Interviewer: The target is a DUF4384 domain-containing protein from Cyanophyceae, and the binder is a nanobody of 122 residues. The two starting sequences come first.

Target sequence: MKINILKKSIIAFGISTIFLATPSHAQSAILTVNASEARGLNSKAIEIKVWTGRATAVDFSGVNERITQIFLADPTHFTYATDTSLDSGQATTVFLRKIQPLKFPNLTTTNITNLFVKTKTTDGKAHLYTFNLLYSNSSPAYSGLSLSNQTPLPDGREPTLQVGTFRRATINDIERGLVSAIRKGYTPPSDPVVTKVREFIALARNTSDKSLVEIAQNIKVSLPLLTELGLLGIEDNFKKPIPKQPTRF

Starting nanobody: QVQLAESGGGLVQAGGSLRLSCAASGRTYRAHAMGWFRQAPGKERDFVAGIYVNTSKTYYADSVKGRFTITRDNYKNTLYLQMDSLKPEDTAVYYCKGLFIHIETLDEEEVWGQGTLVTVSS

The two are predicted to dock like this:
């Protein structure tokens, strides 16, 4: 049974759900981006949007790579920082922000430029990531990007797990399902299964040559559990009713 | 907070050279762009030269191009202006200006130095 309280209750967002009164209630999602697509591959540039008054993160921790060099081709409207000094060898995240330029005569201003990020893997290989960096006047759609080693499926999608006859769940759907299950009391956050599912998610994001089924089997995570979490995550993403029955693991 | 301190001004004969320095202080900020401006007696403050630190791209007013060179020592956090082939028209108070970014918050701060006088005698 789907929860049918969402009829009029969807207006709850219109309430002074004060719980939403924060000025930073714009989309806070971190989008996952395929690392191979972002590395020097010339078929499609990855766009990074930056909004005034906000930072946009680019996170390499998901690929276990450390940032060694950053090149911002046109710094007039943009700046960056890293989570720690590049000289430390430990930086994994770039934070991008729009700025007002220091104006000089003949300064060409643009809303679009290139960002290049060099990294080093744990085994010492160098990678070069390329992005189109642009300023956007649209509503903020995300707070950052996270790089992942997953191999694109046909049409460049993330690997998926079949969760119904005609439905497939992404890793993000499974993660959202886990968060939803915990929030709704279906699964205690201290349950060992939560750790196991988070291990699955991390491994799935860092493994490009195995299916989600193979990964689950290798680390002994229940496929029926992942299927239910995937379904829950898909339904939660579309604001569908929450399952009434707690999922027991 | 950032502070800028200029030095190297003085009296020089036409055709001579001077080197101005601008030292920046401030542990929580980094230089994003810096520049030199000058104000001649009775005139408005004019742009002289600028640099964007990350790209090292430089910019010059037409009146000084080919005679002045802007450089920066990133380790010392010091901006320089090498002024060659000086003319009496170059007589002015020279000001350093910088755009600085807080290393953690990315907040920006524009800062002026106090100025250093350059007098070019005929």
């Amino acid at each position: 049974m789907k929860i049918n309280i969402l009829k009029k209750s969807i207006i709850a967002f219109g309430i002074s759900t004060i719980f939403l009164a924060t000025p930073s209630h714009a989309q806070s999602a971190i989008l996952t981006v395929n690392a191979s697509e972002a590395r020097g591959l010339n078929s499609k540039a990855i766009e990074i949007k930056v909004w005034t008054g906000r930072a946009t993160a680019v996170d390499f921790s998901g690929v276990n790579e450390r940032i060694t060099q950053i090149f911002l081709a046109d710094p007039t409207h943009f700046t960056y920082a890293t989570d720690t000094s590049l000289d430390s060898g430990q930086a994994t995240t770039v934070f991008l922000r729009k700025i007002q330029p220091l104006k000089f005569p003949n300064l060409t201003t643009t809303n679009i430029t290139n960002l290049f990020v060099k990294t080093k893997t744990t085994d010492g290989k160098a990678h070069l990531y390329t992005f189109n960096l642009l300023y956007s006047n649209s509503s903020p759609a995300y707070s950052g990007l996270s790089l992942s080693n997953q191999t694109p499926l046909p049409d460049g999608r993330e690997p998926t797990l079949q969760v119904g006859t005609f439905r497939r769940a992404t890793i993000n759907d499974i993660e959202r399902g886990l968060v939803s299950a915990i929030r709704k009391g279906y699964t205690p956050p201290s349950d060992p299964v939560v750790t196991k599912v988070r291990e699955f998610i991390a491994l799935a994001r860092n493994t490009s040559d195995k299916s989600l089924v193979e990964i689950a089997q290798n680390i002994k995570v229940s496929l029926p559990l992942l299927t239910e979490l995937g379904l829950l995550g898909i339904e939660d993403n579309f604001k569908k009713p929450i399952p009434k029955q707690p999922t027991r693991f | 907070q950032v502070q800028l301190a200029e030095s190297g001004g003085g009296l020089v004969q036409a055709g001579g050279s001077l080197r101005l320095s601008c030292a920046a202080s401030g542990r929580t900020y980094r230089a994003h762009a810096m520049g030199w401006f000058r104000q001649a007696p009775g005139k408005e403050r004019d742009f002289v030269a600028g640099i964007y630190v990350n790209t090292s791209k430089t910019y010059y007013a037409d009146s000084v191009k080919g005679r002045f060179t802007i450089t920066r020592d990133n380790y010392k956090n010091t901006l320089y202006l090498q002024m060659d082939s000086l003319k009496p028209e170059d007589t002015a108070v020279y000001y350093c200006k910088g755009l600085f970014i807080h290393i953690e918050t990315l907040d920006e701060e524009e800062v002026w130095g106090q100025g250093t006088l350059v007098t070019v005698s005929s």

Interviewer: Where does the nanobody sit, and how is binding judged?

Designer: Structures and outcomes alike come from computation; no assay measures binding here. Numbering runs sequentially along each chain. The modelled site on the target combines strand residues, including Ile70, Leu72, Tyr80, Phe95 and Arg97, with two loop stretches, Ala73 to Thr76 and Ile99 to Leu107. It is largely hydrophobic, with exposed backbone and one prominent positive charge, Arg97.

On the nanobody, Arg30 and His32 in the first binding loop hydrogen-bond near target Thr79, Tyr80 and Pro75. Tyr52 and Tyr59 in the second loop cover target Phe104. In the third loop, Leu99 and Leu106 supply hydrophobic contact, while Asp107 forms a salt bridge with target Arg97. This starting design is the first reference.

Interviewer: The first variant puts lysine in place of Arg30 and serine in place of His32, both in the first loop. What happens?

Designer: The modelled interface deteriorates sharply, and the reference stays. In the reference, Arg30 hydrogen-bonds to target Thr79 and the backbone of Tyr80. His32 bonds to the backbone of Pro75 and rests against Pro75, Thr79 and Ile99. The variant has no reliable predicted placement, so its new contacts can't be read. Serine is smaller than histidine and probably covers less of that patch, but the pair can't be separated.

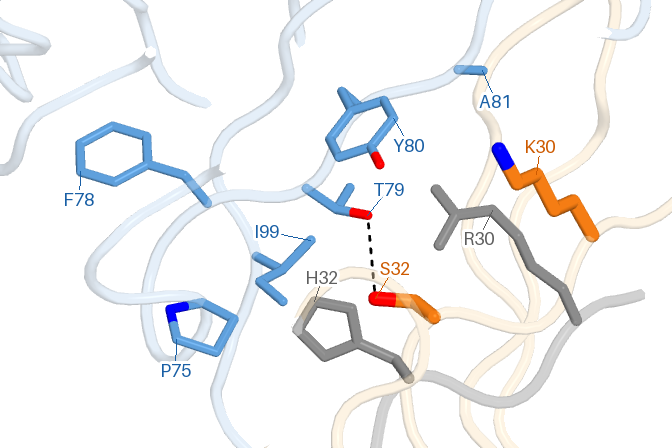
With the old side chain in gray, the new in orange and the target in blue, this close-up shows lysine in place of Arg30 and serine in place of His32 near target Pro75, Thr79 and Tyr80. These views use one predicted model apiece and draw its polar contacts as dashes; the text goes by what most predictions agree on, which may be fewer bonds.

Interviewer: Next, tyrosine in place of Gly50 in the second loop, and phenylalanine in place of Leu99 in the third?

Designer: Again the modelled interface deteriorates sharply, so nothing carries forward. Gly50 only grazes target Phe104, while Leu99 sits against target Leu102. With both substitutions, the prediction gives no trustworthy pose. Both new side chains are larger, so crowding is a plausible cause, though which one matters is unknown.

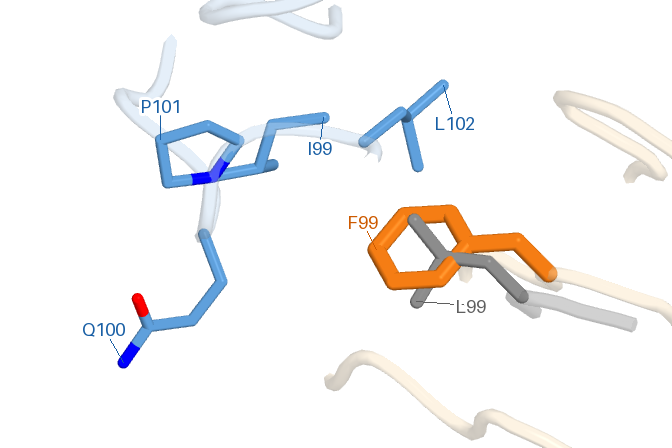
Close-up of phenylalanine in place of Leu99, with target Ile99, Gln100, Pro101 and Leu102.

Interviewer: Then methionine in place of Ile103 and aspartate in place of Glu110, both in the third loop?

Designer: The modelled interface improves, and this variant becomes the reference. The substituted positions do little directly: Met103 lightly touches target Ala81 and Thr82, where Ile103 touches only Ala81, and Asp110 loses a faint contact with Pro101 and Leu102. Elsewhere, Arg30 gains contact with Tyr80 and Ala33 with Phe104. Tyr52 exchanges its hydrogen bond to the backbone of Leu102 for one to the backbone of Leu72, leaving Thr76 and Phe104. These mixed changes don't clearly explain the gain.

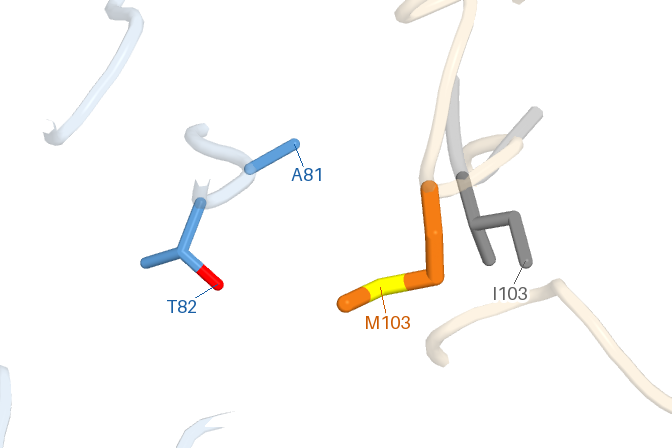
Close-up of methionine in place of Ile103, with target Ala81 and Thr82.

Interviewer: On that reference, what about glutamate in place of Asn54 and glycine in place of Ser56, both in the second loop?

Designer: The modelled interface deteriorates, and the reference holds. Asn54 now hydrogen-bonds to target Tyr80 and to the backbones of Ile70 and Leu72. Glu54 keeps all but the Ile70 bond, whose loss may contribute. Position 56 has no steady target contact either way. Tyr52 regains Phe104 but gives up Leu72, so the balance is not clear-cut.

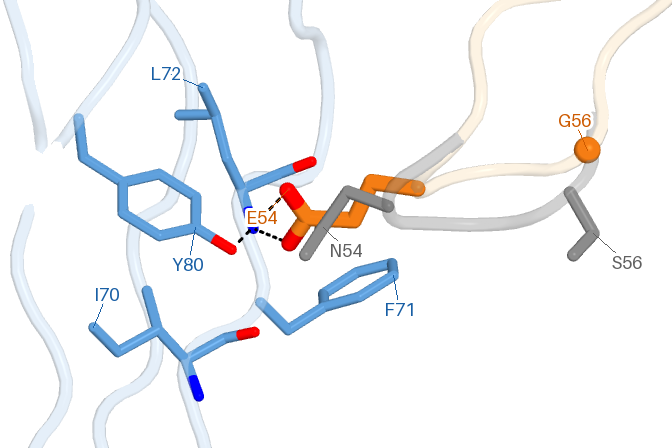
Close-up of glutamate in place of Asn54 and glycine in place of Ser56, with target Ile70, Leu72 and Tyr80.

Interviewer: And threonine in place of Asn54, together with glycine in place of Leu99?

Designer: A sharp deterioration of the modelled interface; the reference is unchanged. Asn54 has the same three hydrogen bonds to lose, while Leu99 lies lightly against target Ile99 and Leu102. The prediction no longer places the variant with confidence. Glycine offers no side chain to cover those hydrophobic residues, which may hurt, but the threonine could be equally responsible.

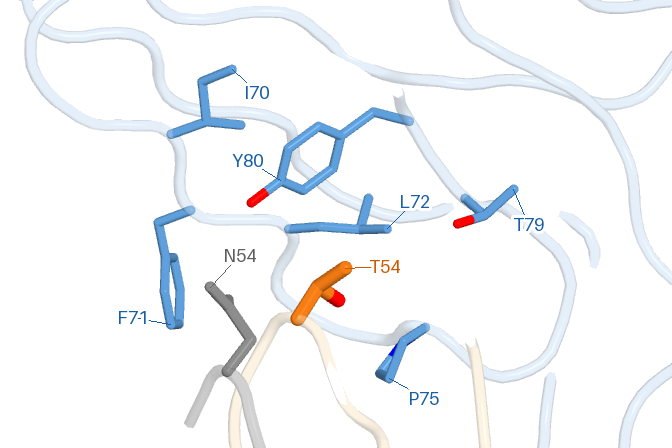
Close-up of threonine in place of Asn54, with target Ile70, Leu72 and Tyr80.

Interviewer: What if proline takes the place of His32 and aspartate the place of Asn54?

Designer: The modelled interface deteriorates sharply, and neither substitution is kept. In this reference His32 bonds to target Thr79 as well as to the backbone of Pro75, and Asn54 keeps its bonding around Ile70, Leu72 and Tyr80. No dependable pose emerges for the variant. Proline's side chain cannot hydrogen-bond, so it probably cannot replace histidine's role; the share due to Asp54 remains unknown.

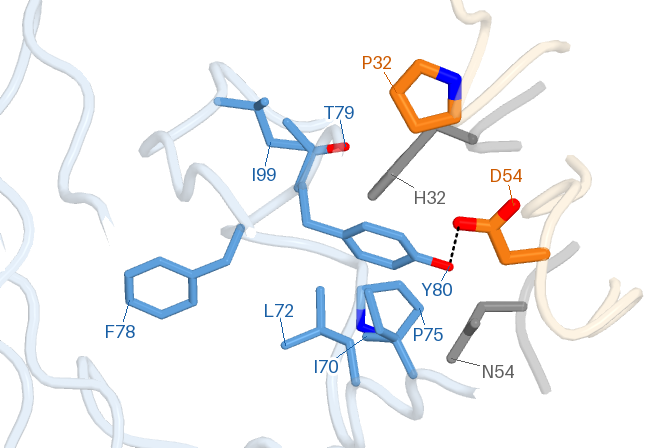
Close-up of proline in place of His32 and aspartate in place of Asn54, with target Ile70, Pro75, Thr79 and Tyr80.

Interviewer: Now isoleucine in place of His32, with phenylalanine in place of Met103?

Designer: Here too the modelled interface deteriorates sharply, leaving the reference in place. His32 both hydrogen-bonds and covers target Pro75, Thr79 and Ile99; Met103 makes only slight contact with Ala81 and Thr82. The variant's placement is too uncertain to interpret. Isoleucine is hydrophobic but has no polar group to replace histidine's bonds, a likely handicap, though Phe103 may contribute.

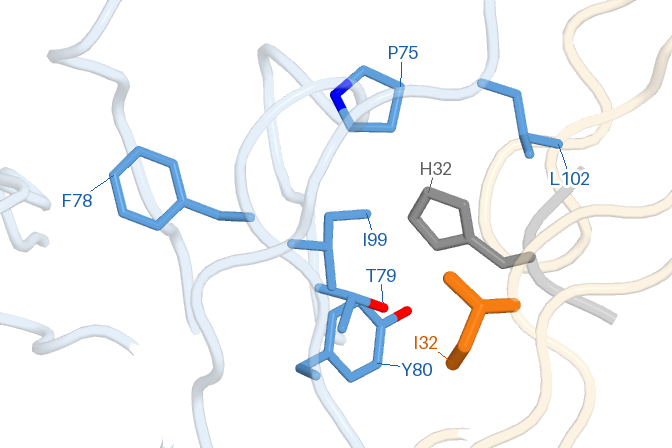
Close-up of isoleucine in place of His32, with target Pro75, Thr79 and Ile99.

Interviewer: How about threonine in place of Tyr52 and alanine in place of Leu99?

Designer: The modelled interface deteriorates sharply, so the reference remains. Tyr52, in the second loop, bonds to the backbone of target Leu72 and covers Leu72 and Pro75. Leu99 adds light contact with Ile99 and Leu102. With both changed, the model finds no convincing arrangement. Both replacements are smaller, so lost hydrophobic cover is a reasonable inference, without a way to divide the blame.

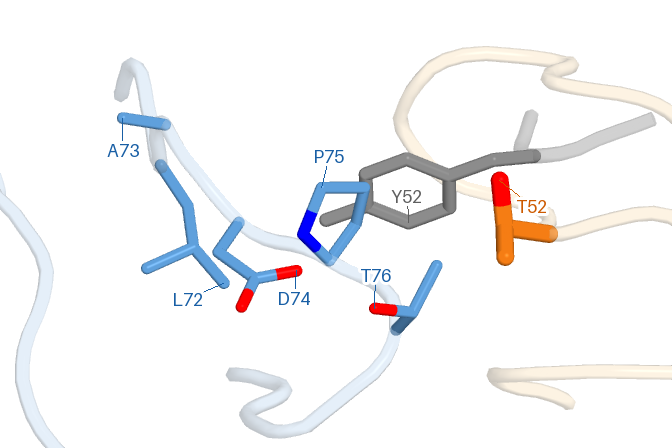
Close-up of threonine in place of Tyr52, with target Leu72, Ala73, Pro75 and Thr76.

Interviewer: Back in the third loop, asparagine in place of Thr105 and glutamine in place of Glu108?

Designer: The modelled interface improves, and both substitutions join the reference. Thr105 only brushes target Arg97, whereas Asn105 hydrogen-bonds to it through its own backbone. Glu108 rests on Ile99; Gln108 instead contacts Gln100 and bonds to its backbone. Tyr52 also returns to Thr76, Phe104 and the backbone of Leu102, while losing its Leu72 bond. Arg30 loses contact with Tyr80, and Ala33 with Phe104. The added hydrogen bonds plausibly help, but the two substitutions are not tested apart.

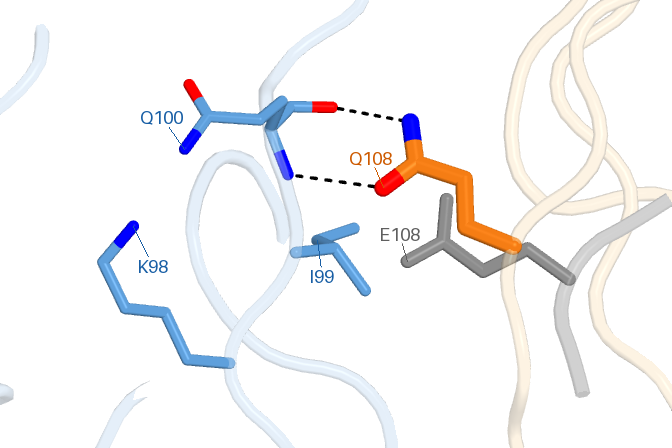
Close-up of glutamine in place of Glu108, with target Lys98, Ile99 and Gln100.

Interviewer: From this new reference, leucine in place of Arg30 and arginine in place of Tyr52?

Designer: The modelled interface deteriorates sharply; Arg30 and Tyr52 stay. Arg30 hydrogen-bonds to target Thr79 and the backbone of Tyr80. Tyr52 covers Pro75, Thr76, Phe104 and Leu107 and bonds to the backbone of Leu102. The variant yields no credible pose. Leucine's side chain cannot supply Arg30's hydrogen bonds, a probable cost, but the effect of Arg52 is entangled with it.

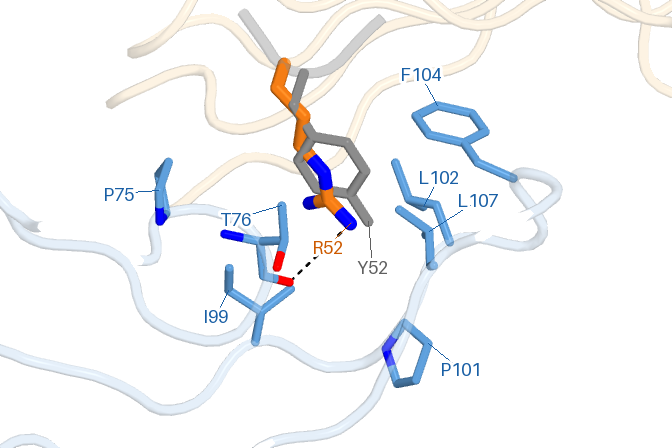
Close-up of arginine in place of Tyr52, with target Pro75, Thr76, Leu102 and Phe104.

Interviewer: Aspartate in place of Tyr59 in the second loop, plus tyrosine in place of Gln108?

Designer: The modelled interface deteriorates sharply, although a readable pose survives, and the reference stands. Tyr59 covers target Phe104 and Leu107. Asp59 keeps Phe104, loses Leu107 and gains hydrogen bonds to Asn106, including its backbone. Tyr108 contacts Ile99 but loses the Gln100 bond. Thr55, Lys97 and Leu99 also lose contacts, despite small gains by Arg30, Tyr52 and Asn54. A small charged side chain probably suits this hydrophobic patch less well than tyrosine, even with new bonds.

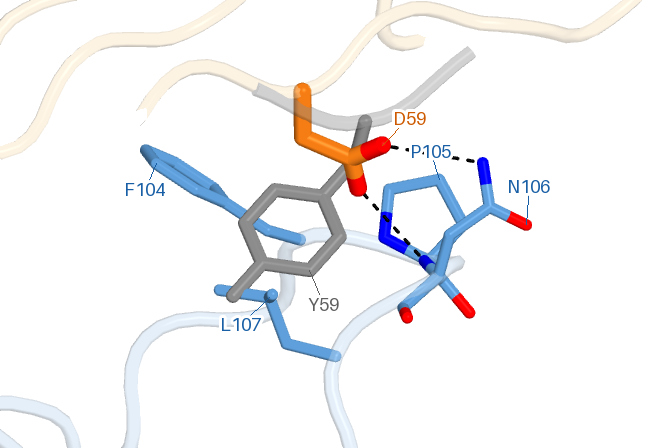
Close-up of aspartate in place of Tyr59, with target Phe104, Asn106 and Leu107.

Interviewer: Glutamate in place of Asn54 comes up again, now with leucine in place of Glu109. Does the new setting matter?

Designer: The modelled interface improves, and Glu54 and Leu109 enter the reference. Asn54 merely touches target Tyr80 in this setting, whereas Glu54 hydrogen-bonds to it and rests against it. That gain may help, since few contacts are at stake here for asparagine. Position 109 has no steady target contact before or after, so any contribution from Leu109 is not visible. Tyr52 loses contact with Leu107.

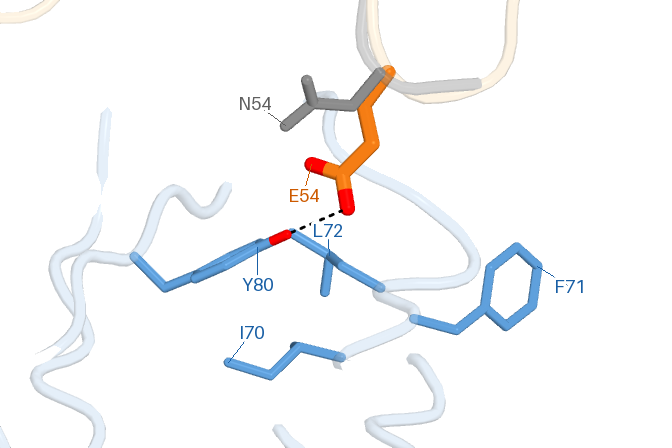
Close-up of glutamate in place of Asn54, with target Ile70, Phe71, Leu72 and Tyr80.

Interviewer: What follows from tyrosine in place of Leu99 and arginine in place of Asn105?

Designer: The modelled interface deteriorates sharply, so Leu99 and Asn105 remain. Leu99 contacts target Ile99, Pro101 and Leu102; Tyr99 keeps only Leu102 and adds Phe104. Arg105 preserves the backbone hydrogen bond to Arg97. The whole nanobody shifts, and Tyr52 loses Thr76, Phe104 and its bond to Leu102. Tyrosine's greater bulk may drive the shift, but Arg105 cannot be excluded.

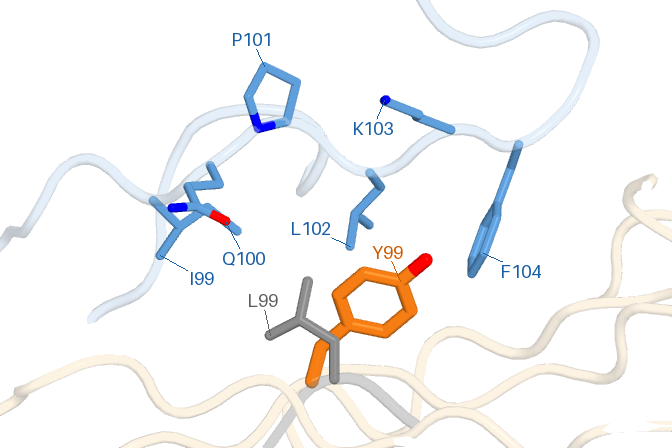
Close-up of tyrosine in place of Leu99, with target Ile99, Pro101, Leu102 and Phe104.

Interviewer: And leucine in place of Tyr52, with phenylalanine in place of Leu106?

Designer: The modelled interface again deteriorates sharply, and the reference is retained. Leu52 still covers target Pro75 and Phe104 but loses Thr76 and the bond to the backbone of Leu102. Phe106 keeps Leu106's contacts with Thr79, Tyr80, Ala81, Phe95 and Arg97, and adds Leu96. Thr55, Lys97 and Leu99 each lose a contact, while Arg30 and Glu54 gain some. Leucine cannot form tyrosine's side-chain hydrogen bond, a likely part of the cost.

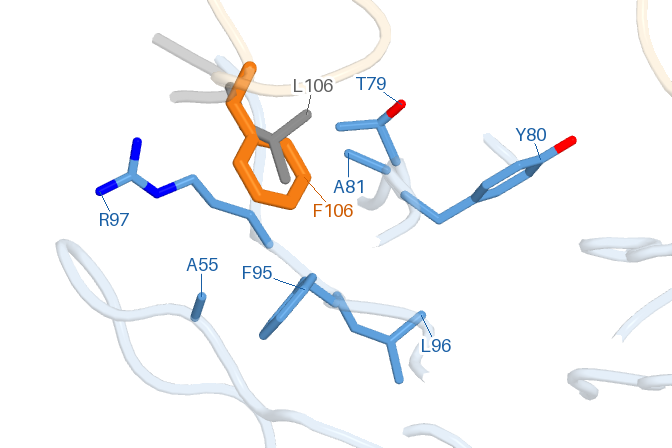
Close-up of phenylalanine in place of Leu106, with target Tyr80, Ala81, Phe95, Leu96 and Arg97.

Interviewer: Try arginine in place of Tyr52 with phenylalanine in place of Tyr59?

Designer: The modelled interface deteriorates, though less severely than in the previous variant; the reference keeps both tyrosines. Arg52 holds Pro75 and hydrogen-bonds to Thr76, but loses Phe104 and the Leu102 backbone bond. Phe59 retains Tyr59's contacts with Phe104 and Leu107. Losing an aromatic ring beside Phe104 may weaken the predicted fit, yet Phe59 is not cleared of blame.

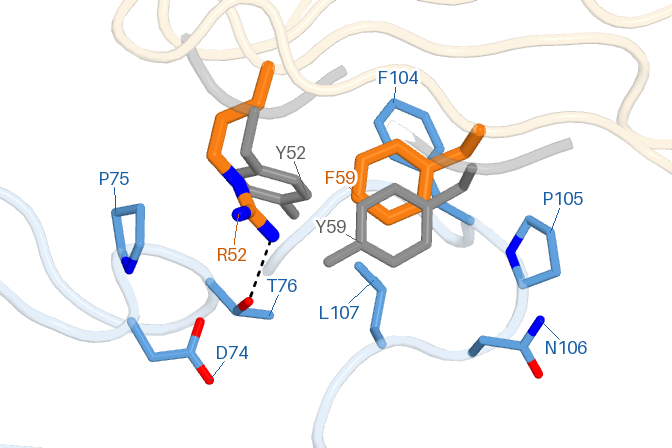
Close-up of arginine in place of Tyr52 and phenylalanine in place of Tyr59, with target Pro75, Thr76, Phe104 and Leu107.

Interviewer: What about glutamate in place of Gly35, at the first loop, and lysine in place of Gly50, in the second?

Designer: The modelled interface deteriorates sharply, and both glycines stay. They lie close to target Leu102 and Phe104 respectively, with only slight contact. The variant loses any reliable predicted placement. Adding large, charged side chains beside hydrophobic residues is a plausible problem, but the two effects are inseparable.

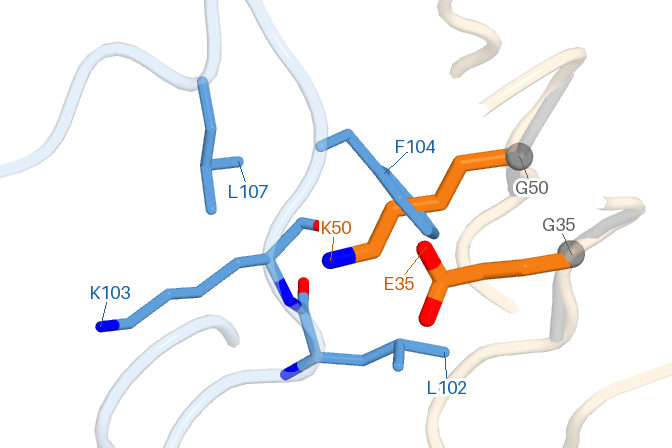
Close-up of glutamate in place of Gly35 and lysine in place of Gly50, with the variant laid onto the earlier design's pose near target Leu102 and Phe104.

Interviewer: Which design stands as the overall best?

Designer: The reference carrying Glu54, Met103, Asn105, Gln108, Leu109 and Asp110. Its modelled interface improves greatly over the starting design.

Final nanobody: QVQLAESGGGLVQAGGSLRLSCAASGRTYRAHAMGWFRQAPGKERDFVAGIYVETSKTYYADSVKGRFTITRDNYKNTLYLQMDSLKPEDTAVYYCKGLFIHMENLDQLDVWGQGTLVTVSS

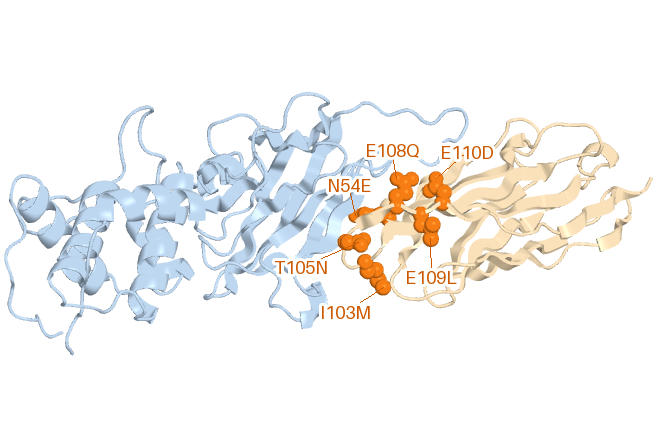
The whole final complex, with the target pale blue, the nanobody pale orange and the side chains that differ from the start shown as orange spheres.

Interviewer: So what does this target want from a binder?

Designer: The predictions favor keeping Tyr52 and Tyr59 over the hydrophobic loop around target Phe104. At 52, threonine, leucine and arginine all accompany losses; at 59, aspartate and phenylalanine do too. Every one of those variants carries a second substitution, so the lesson is strong as a pattern, not as proof for each residue.

Arg30 and His32 appear suited to the polar and backbone groups near Thr79, Tyr80 and Pro75; none of their tested replacements succeeds. Leu99 seems to need a medium-sized hydrophobic side chain: glycine, alanine, phenylalanine and tyrosine all fail in combination. Leu106 covers the strand residues well, and phenylalanine there keeps the contacts, but its own effect is unresolved.

At 54, side-chain hydrogen bonding to Tyr80 looks useful, yet glutamate loses in one setting and wins in another. Gln108 suits the backbone of Gln100, and Asn105 supports a backbone bond to Arg97. Asp107 pairs its negative charge with that arginine, though no variant tests it. The cautious course is to avoid bulk or charge at Gly35 and Gly50, and to avoid trading the hydrophobic cover of Phe104 for isolated new hydrogen bonds.